Biochemist: What are the two sequences?

Structural biologist: The target is a DUF4279 domain-containing protein from Paraburkholderia youngii: MNVHQLAHASFSIAGDDLDPDVWTRYFGVSPDTAIVKGKRFLTPSGRLSSVPGRTGVWGVRSKAAVHSDSLEPHLRYLIDRLNLPRDDLRQLLADKGAQMRFFCYWDNERGDRVPDVPDDIRTMMEAMGGTVEIDEYR

The starting nanobody, numbered sequentially along its chain, is: EVQLVESGGGLVQAGGSLRLFCAASGFTFGNADMAWLRQAPGKRREWVALIMPGDITDYADSVKDRFTISRDNAKNTVSLQMNSLKPEDTAIYFCAREVDYDFDLWGQGTQVTVSS

Co-folded model of the target and the binder:
Amino acid sequence: MNVHQLAHASFSIAGDDLDPDVWTRYFGVSPDTAIVKGKRFLTPSGRLSSVPGRTGVWGVRSKAAVHSDSLEPHLRYLIDRLNLPRDDLRQLLADKGAQMRFFCYWDNERGDRVPDVPDDIRTMMEAMGGTVEIDEYR
Amino acid sequence: EVQLVESGGGLVQAGGSLRLFCAASGFTFGNADMAWLRQAPGKRREWVALIMPGDITDYADSVKDRFTISRDNAKNTVSLQMNSLKPEDTAIYFCAREVDYDFDLWGQGTQVTVSS
């Protein structure tokens, strides 16, 4: 157990017609992930993807900025950075046919850790039409 | 060592069927998105099919209604059933894992050749 990053999270907006520049302007935040469907993009490692994007994606990550093995600090960071919740976001997602989520990395090798997604964050995301997804590794 | 290994490729007549398999070792699929991609001679690699948790699937337009992706978490395998094959489907087919919209693990590929 020598990895301090047993948890991290990302926020994403995805959709086939997504233009990442629209969402950069909307949030006022430069994304870590910017994909236009059918075009190559920069991967998290900084390399150009070998495969064109299967859908459009705009995303920001917590991993570089937050050092915690619990999910809550990662999620609170993303909420603060993106100024969530936003009153107009549910309608904007519907108008653009886009899906919004928190993606939570959860390392649980021994099976004895419970993901700590706060109830208020789950409620906030549901209210805006988004999801919280946990990708657990054993 | 974490690996994906494809199998089931081969030569098949146009109109025929073929089933590809992808076995994972060194990890379990869990909640990962799994995909099939292909690369035809002289062409760029392209996405073909995706299976997400809850067996939610998506397909490239060129293969819709002909190909079916499925997975068996107990066997730690993903398969691609390919029906009504066309010469245009000739390619090396790759299995890959997608994590947060990034294909971070790839198999070596298996050749599918569809003869006229």

Biochemist: Where does it sit?

Structural biologist: Its CDR3 lies against target strands bearing S10, A14, V57, R101 and F103, while its framework and CDR2 meet a loop carrying R40, V51 and R54. All structures and binding outcomes here are computed, not measured.

Biochemist: Start in CDR3, with E to D at position 98, D to E at 100 and D to F at 102.

Structural biologist: Predicted binding is weaker. Originally, binder E98 forms a salt bridge with target R54, binder D100 forms one with target R101, and binder D102 grazes target T43 and P44. Resizing the acids may spoil those pairings, but the variant has no reliable pose and no single change can be blamed.

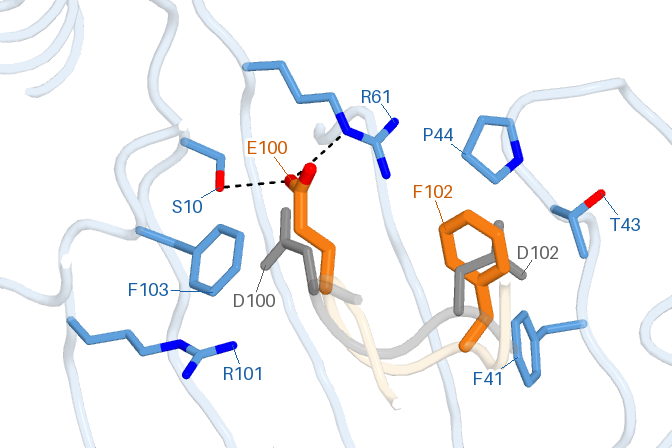
D to E at 100 and D to F at 102 near target S10, T43 and R101, with old side chains gray, new ones orange and target residues blue. In every panel, a dashed line is a polar contact in that particular model; a bond that most other predictions lack is treated as absent in the text.

Biochemist: What about T to I at position 28, in CDR1?

Structural biologist: It is predicted to be tolerated. Threonine has no lasting contact, and isoleucine rests against target R138 without evident benefit. The baseline, our best design so far, keeps threonine.

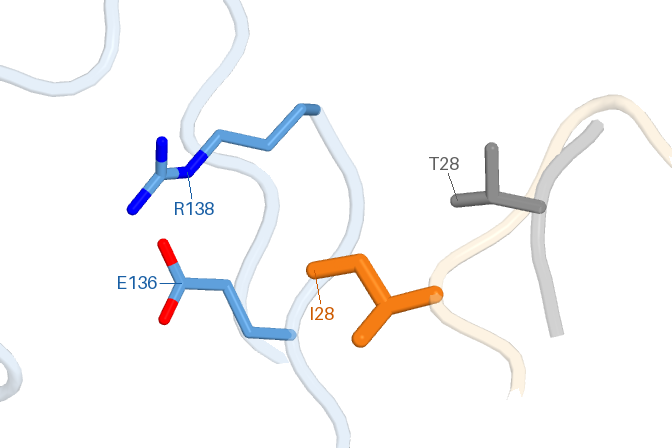
T to I at 28, with target E136 and R138.

Biochemist: And Y to L at position 101, in CDR3?

Structural biologist: That is expected to hurt badly. The tyrosine nestles against target A14, R54, T55, V57 and R101, whereas leucine gives no trustworthy pose. A smaller, branched side chain probably cannot replace the broad ring.

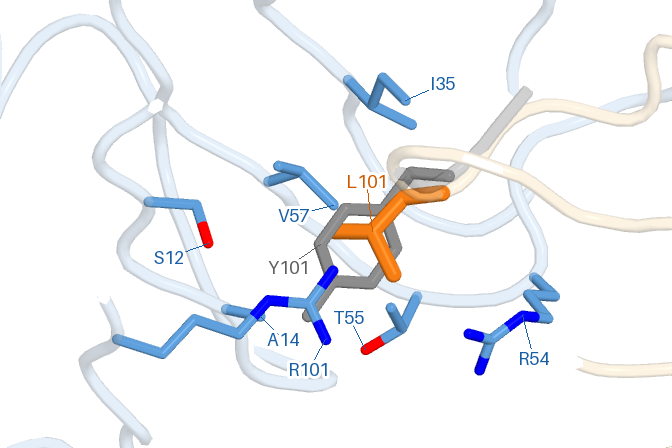
Y to L at 101, overlaid on the earlier pose, with target A14, R54 and V57.

Biochemist: F to Y at the binder's position 103, also in CDR3?

Structural biologist: Predicted binding is stronger. Phenylalanine only brushes target V51, while tyrosine packs against it, perhaps because the hydroxyl favors a better ring position. This becomes the baseline.

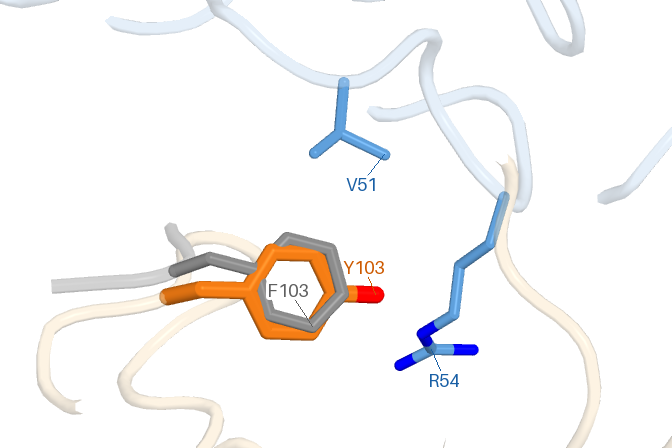
F to Y at 103, with target V51 and R54.

Biochemist: Y to D at position 101?

Structural biologist: It is predicted to be severely damaging, and no dependable pose emerges. Although target arginines are nearby, a short acid presumably cannot replace the ring's packing on target A14 and V57.

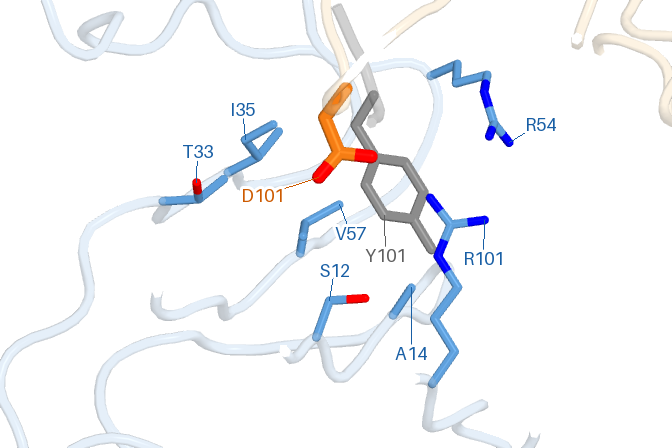
Y to D at 101, overlaid on the earlier pose, with target A14, V57 and R101.

Biochemist: V to D at position 99, in CDR3?

Structural biologist: Predicted binding is much weaker. Valine lies against target F103, but aspartate finds no steady partner. The nanobody shifts, and its Y101 loses target A14. A negative charge seems poorly suited here.

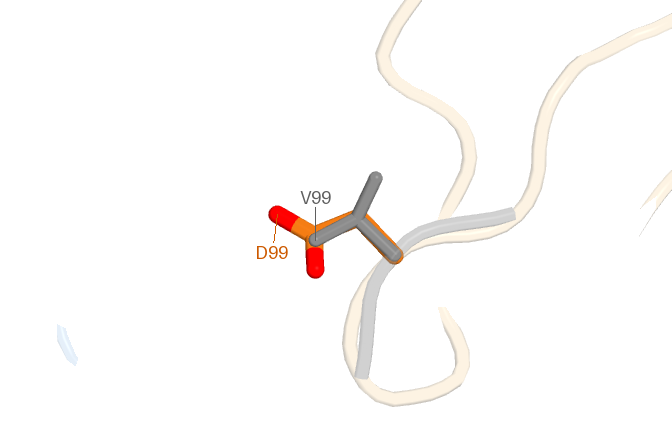
V to D at 99, with the old binder overlaid on the new pose and no target residue close enough to draw.

Biochemist: D to Y at position 33, in CDR1?

Structural biologist: This is expected to help greatly. Aspartate has no stable contact, whereas tyrosine hydrogen-bonds to target R101 and E133. It probably supplies the necessary reach, plus a hydroxyl that can both donate and accept. Binder R44 also gains packing on target P52. The baseline now carries Y33 and Y103.

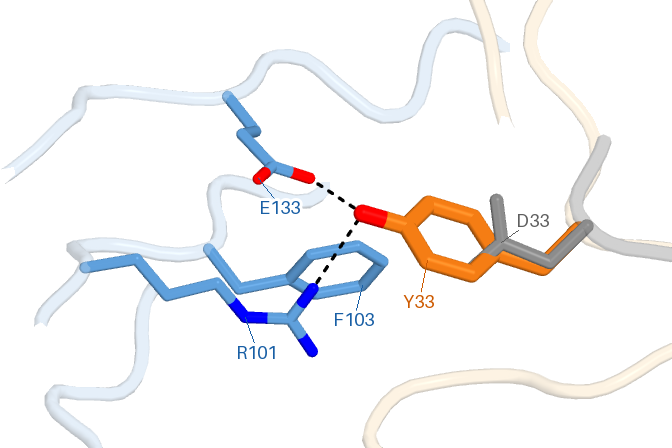
D to Y at 33, with target R101, F103 and E133.

Biochemist: E to Y at position 98?

Structural biologist: The change is predicted to be highly damaging. The salt bridge to target R54 disappears, and tyrosine only skims target F41. The pose moves, bringing binder T28 to target R138 but breaking binder Y33's hydrogen bonds. The salt bridge may hold the nanobody in register.

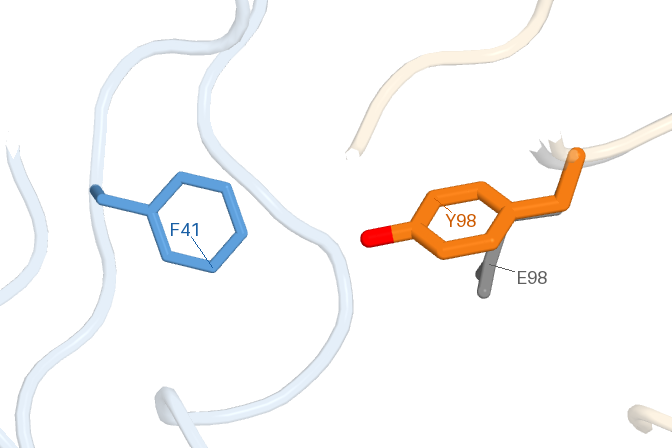
E to Y at 98, with the old binder overlaid on the new pose, near target F41.

Biochemist: Y to F at position 33, V to N at 99 and Y to D at 101, together?

Structural biologist: Predicted binding is far weaker, with no credible pose. Position 33 loses the hydroxyl that reaches target R101 and E133, and 99 loses the valine facing target F103. Still, aspartate at 101 could be enough, given its predicted effect alone.

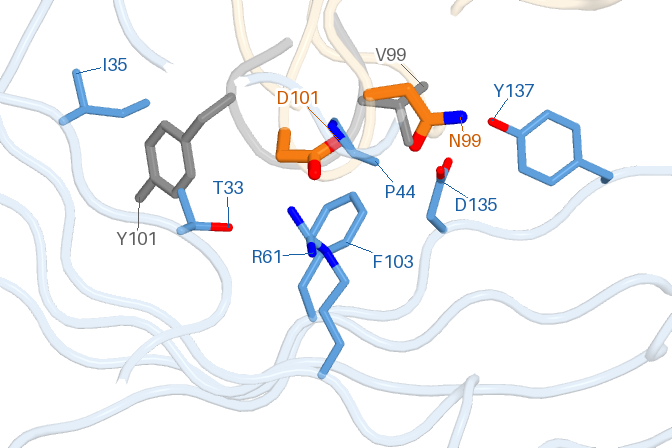
Y to D at 101 and V to N at 99, overlaid on the earlier pose, with target I35, F103 and D135.

Biochemist: V to K at position 99?

Structural biologist: Predicted binding is about the same, so valine stays. Lysine trades packing on target F103 for a salt bridge to target D135 and a hydrogen bond to target Y137. That nearby acid might also explain why aspartate fares poorly here.

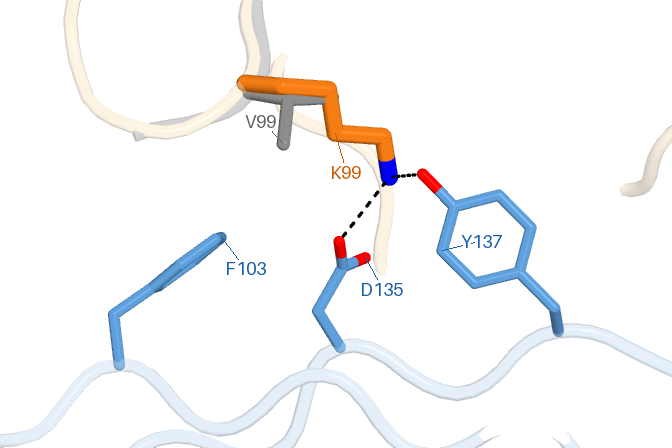
V to K at 99, with target F103, D135 and Y137.

Biochemist: R to V at position 97 in CDR3, with V to N at 99 and Y to D at 101?

Structural biologist: The combination is expected to hurt greatly, and its placement is uncertain. Binder R97 only grazes target Y137 in the baseline. With the valine's and tyrosine's packing also removed, we learn little about 97 itself.

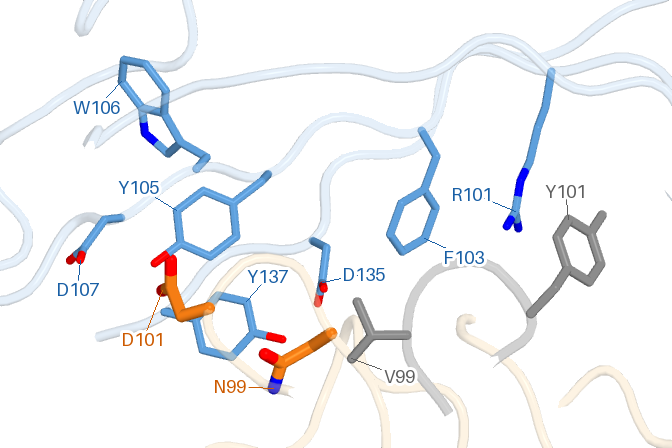
Y to D at 101 and V to N at 99, overlaid on the earlier pose, with target R101, F103 and Y137.

Biochemist: Y to K at position 103?

Structural biologist: It is predicted to be very damaging. Packing on target V51 gives way to a positive charge near target R54, which probably repels it. Binder R44 also loses its packing on target R40.

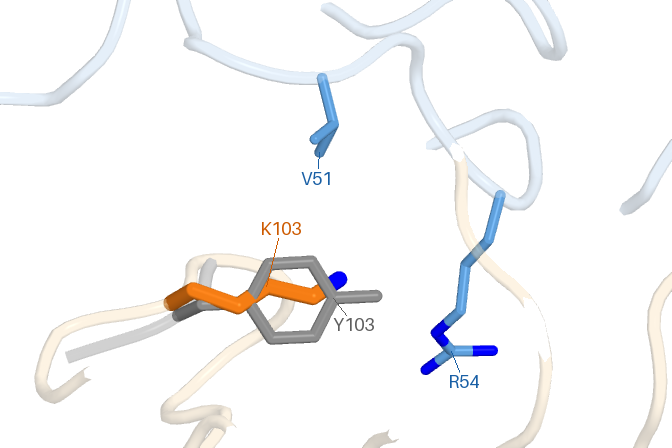
Y to K at 103, with target V51 and R54.

Biochemist: E to D at position 98, Y to E at 101 and Y to F at 103?

Structural biologist: Predicted binding is much weaker, and no convincing pose appears. These changes shorten target R54's partner, remove the ring beside target V57 and undo the earlier gain at target V51. Their shares cannot be separated.

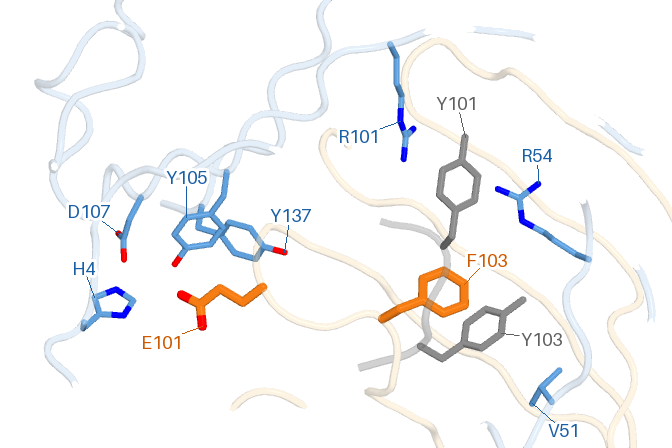
Y to E at 101 and Y to F at 103, overlaid on the earlier pose, with target V51, R54 and R101.

Biochemist: Y to W at position 33, Y to F at 101 and Y to V at 103?

Structural biologist: Together they are expected to hurt severely. In the binder, W33 leans on target R54 and R101 but loses tyrosine's hydrogen bonds, F101 retains most of its packing but not that on target R54, and V103 no longer holds target V51. Any of these losses could contribute.

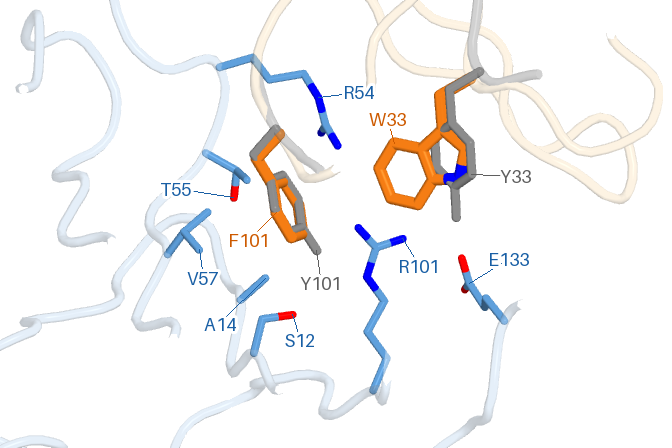
Y to F at 101 and Y to W at 33, with target R54, V57, R101 and E133.

Biochemist: G to S at position 30 and A to S at 32 in CDR1, with M to K at 52 in CDR2?

Structural biologist: The set is predicted to be advantageous, and all three join the baseline. Positions 30 and 32 make no steady target contact before or after, and lysine just brushes target Q99, where methionine has no partner. The contacts don't explain the gain.

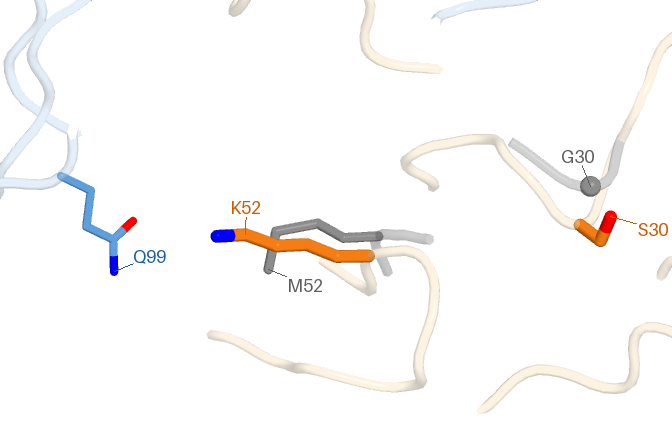
M to K at 52 and G to S at 30, with target Q99.

Biochemist: Y to L at position 33?

Structural biologist: Predicted binding is weaker. Leucine cannot make the hydrogen bonds to target R101 and E133, and scarcely reaches target R54. Hydrophobic bulk alone seems insufficient, so tyrosine stays.

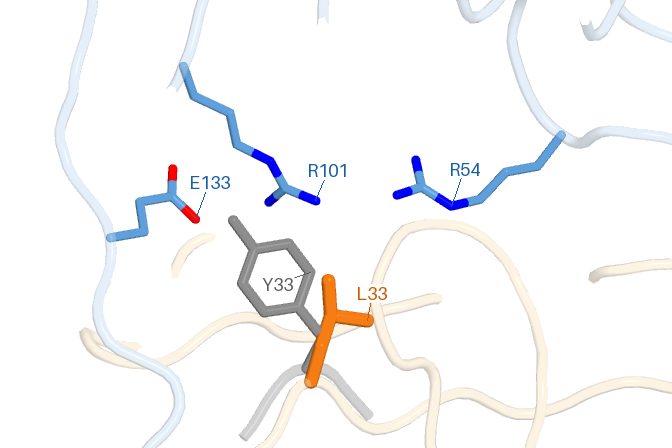
Y to L at 33, with target R54, R101 and E133.

Biochemist: D to V at position 100?

Structural biologist: That is expected to hurt. Valine preserves packing on target F103 but gives up the hydrogen bond to target S10 and the salt bridge to target R101, suggesting those polar links matter.

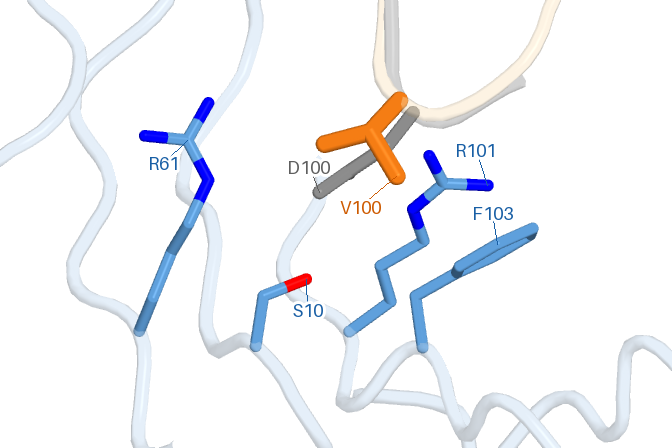
D to V at 100, with target S10, R101 and F103.

Biochemist: Y to Q at position 101?

Structural biologist: Predicted binding is far weaker. Glutamine hydrogen-bonds to the backbone of target R54 and T55 but leaves target A14, V57 and R101. The nanobody shifts and loses its Y33 hydrogen bonds, which the new contacts apparently cannot offset.

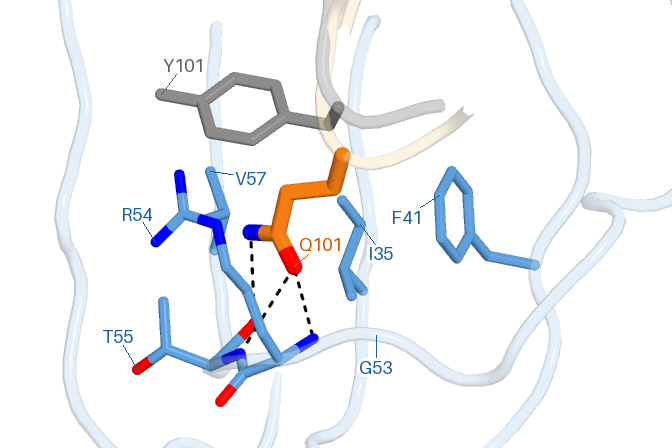
Y to Q at 101, with the old binder overlaid on the new pose, near target I35, F41, R54 and T55.

Biochemist: Which design is best overall?

Structural biologist: The one carrying S30, S32, Y33, K52 and Y103. Its modelled interface is confident, and predicted binding is far stronger than at the start: EVQLVESGGGLVQAGGSLRLFCAASGFTFSNSYMAWLRQAPGKRREWVALIKPGDITDYADSVKDRFTISRDNAKNTVSLQMNSLKPEDTAIYFCAREVDYDYDLWGQGTQVTVSS

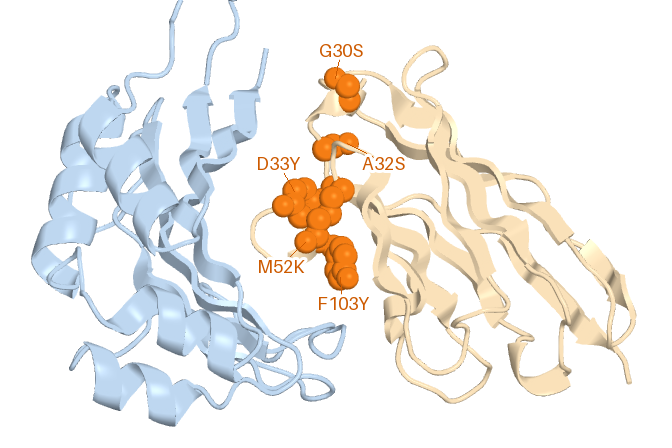
The final complex, target pale blue and binder pale orange, with changed side chains as orange spheres.

Biochemist: So what does this target want from a binder?

Structural biologist: The predictions favor tyrosines at 101 to cover target A14 and V57, at 33 to bridge target R101 and E133, and at 103 against target V51. They favor acids at 98 and 100, paired with target R54 and R101, and accept valine or lysine at 99. Binder L37, R45 and W106 also pack on target V51, and binder W47 and L50 on target R54, though no variant tests them.

The predictions argue against nonaromatic residues at 101, leucine at 33, aspartate at 99, lysine at 103 and removing either of those acids. Above all, they disfavor new contacts that come at the cost of the existing pose.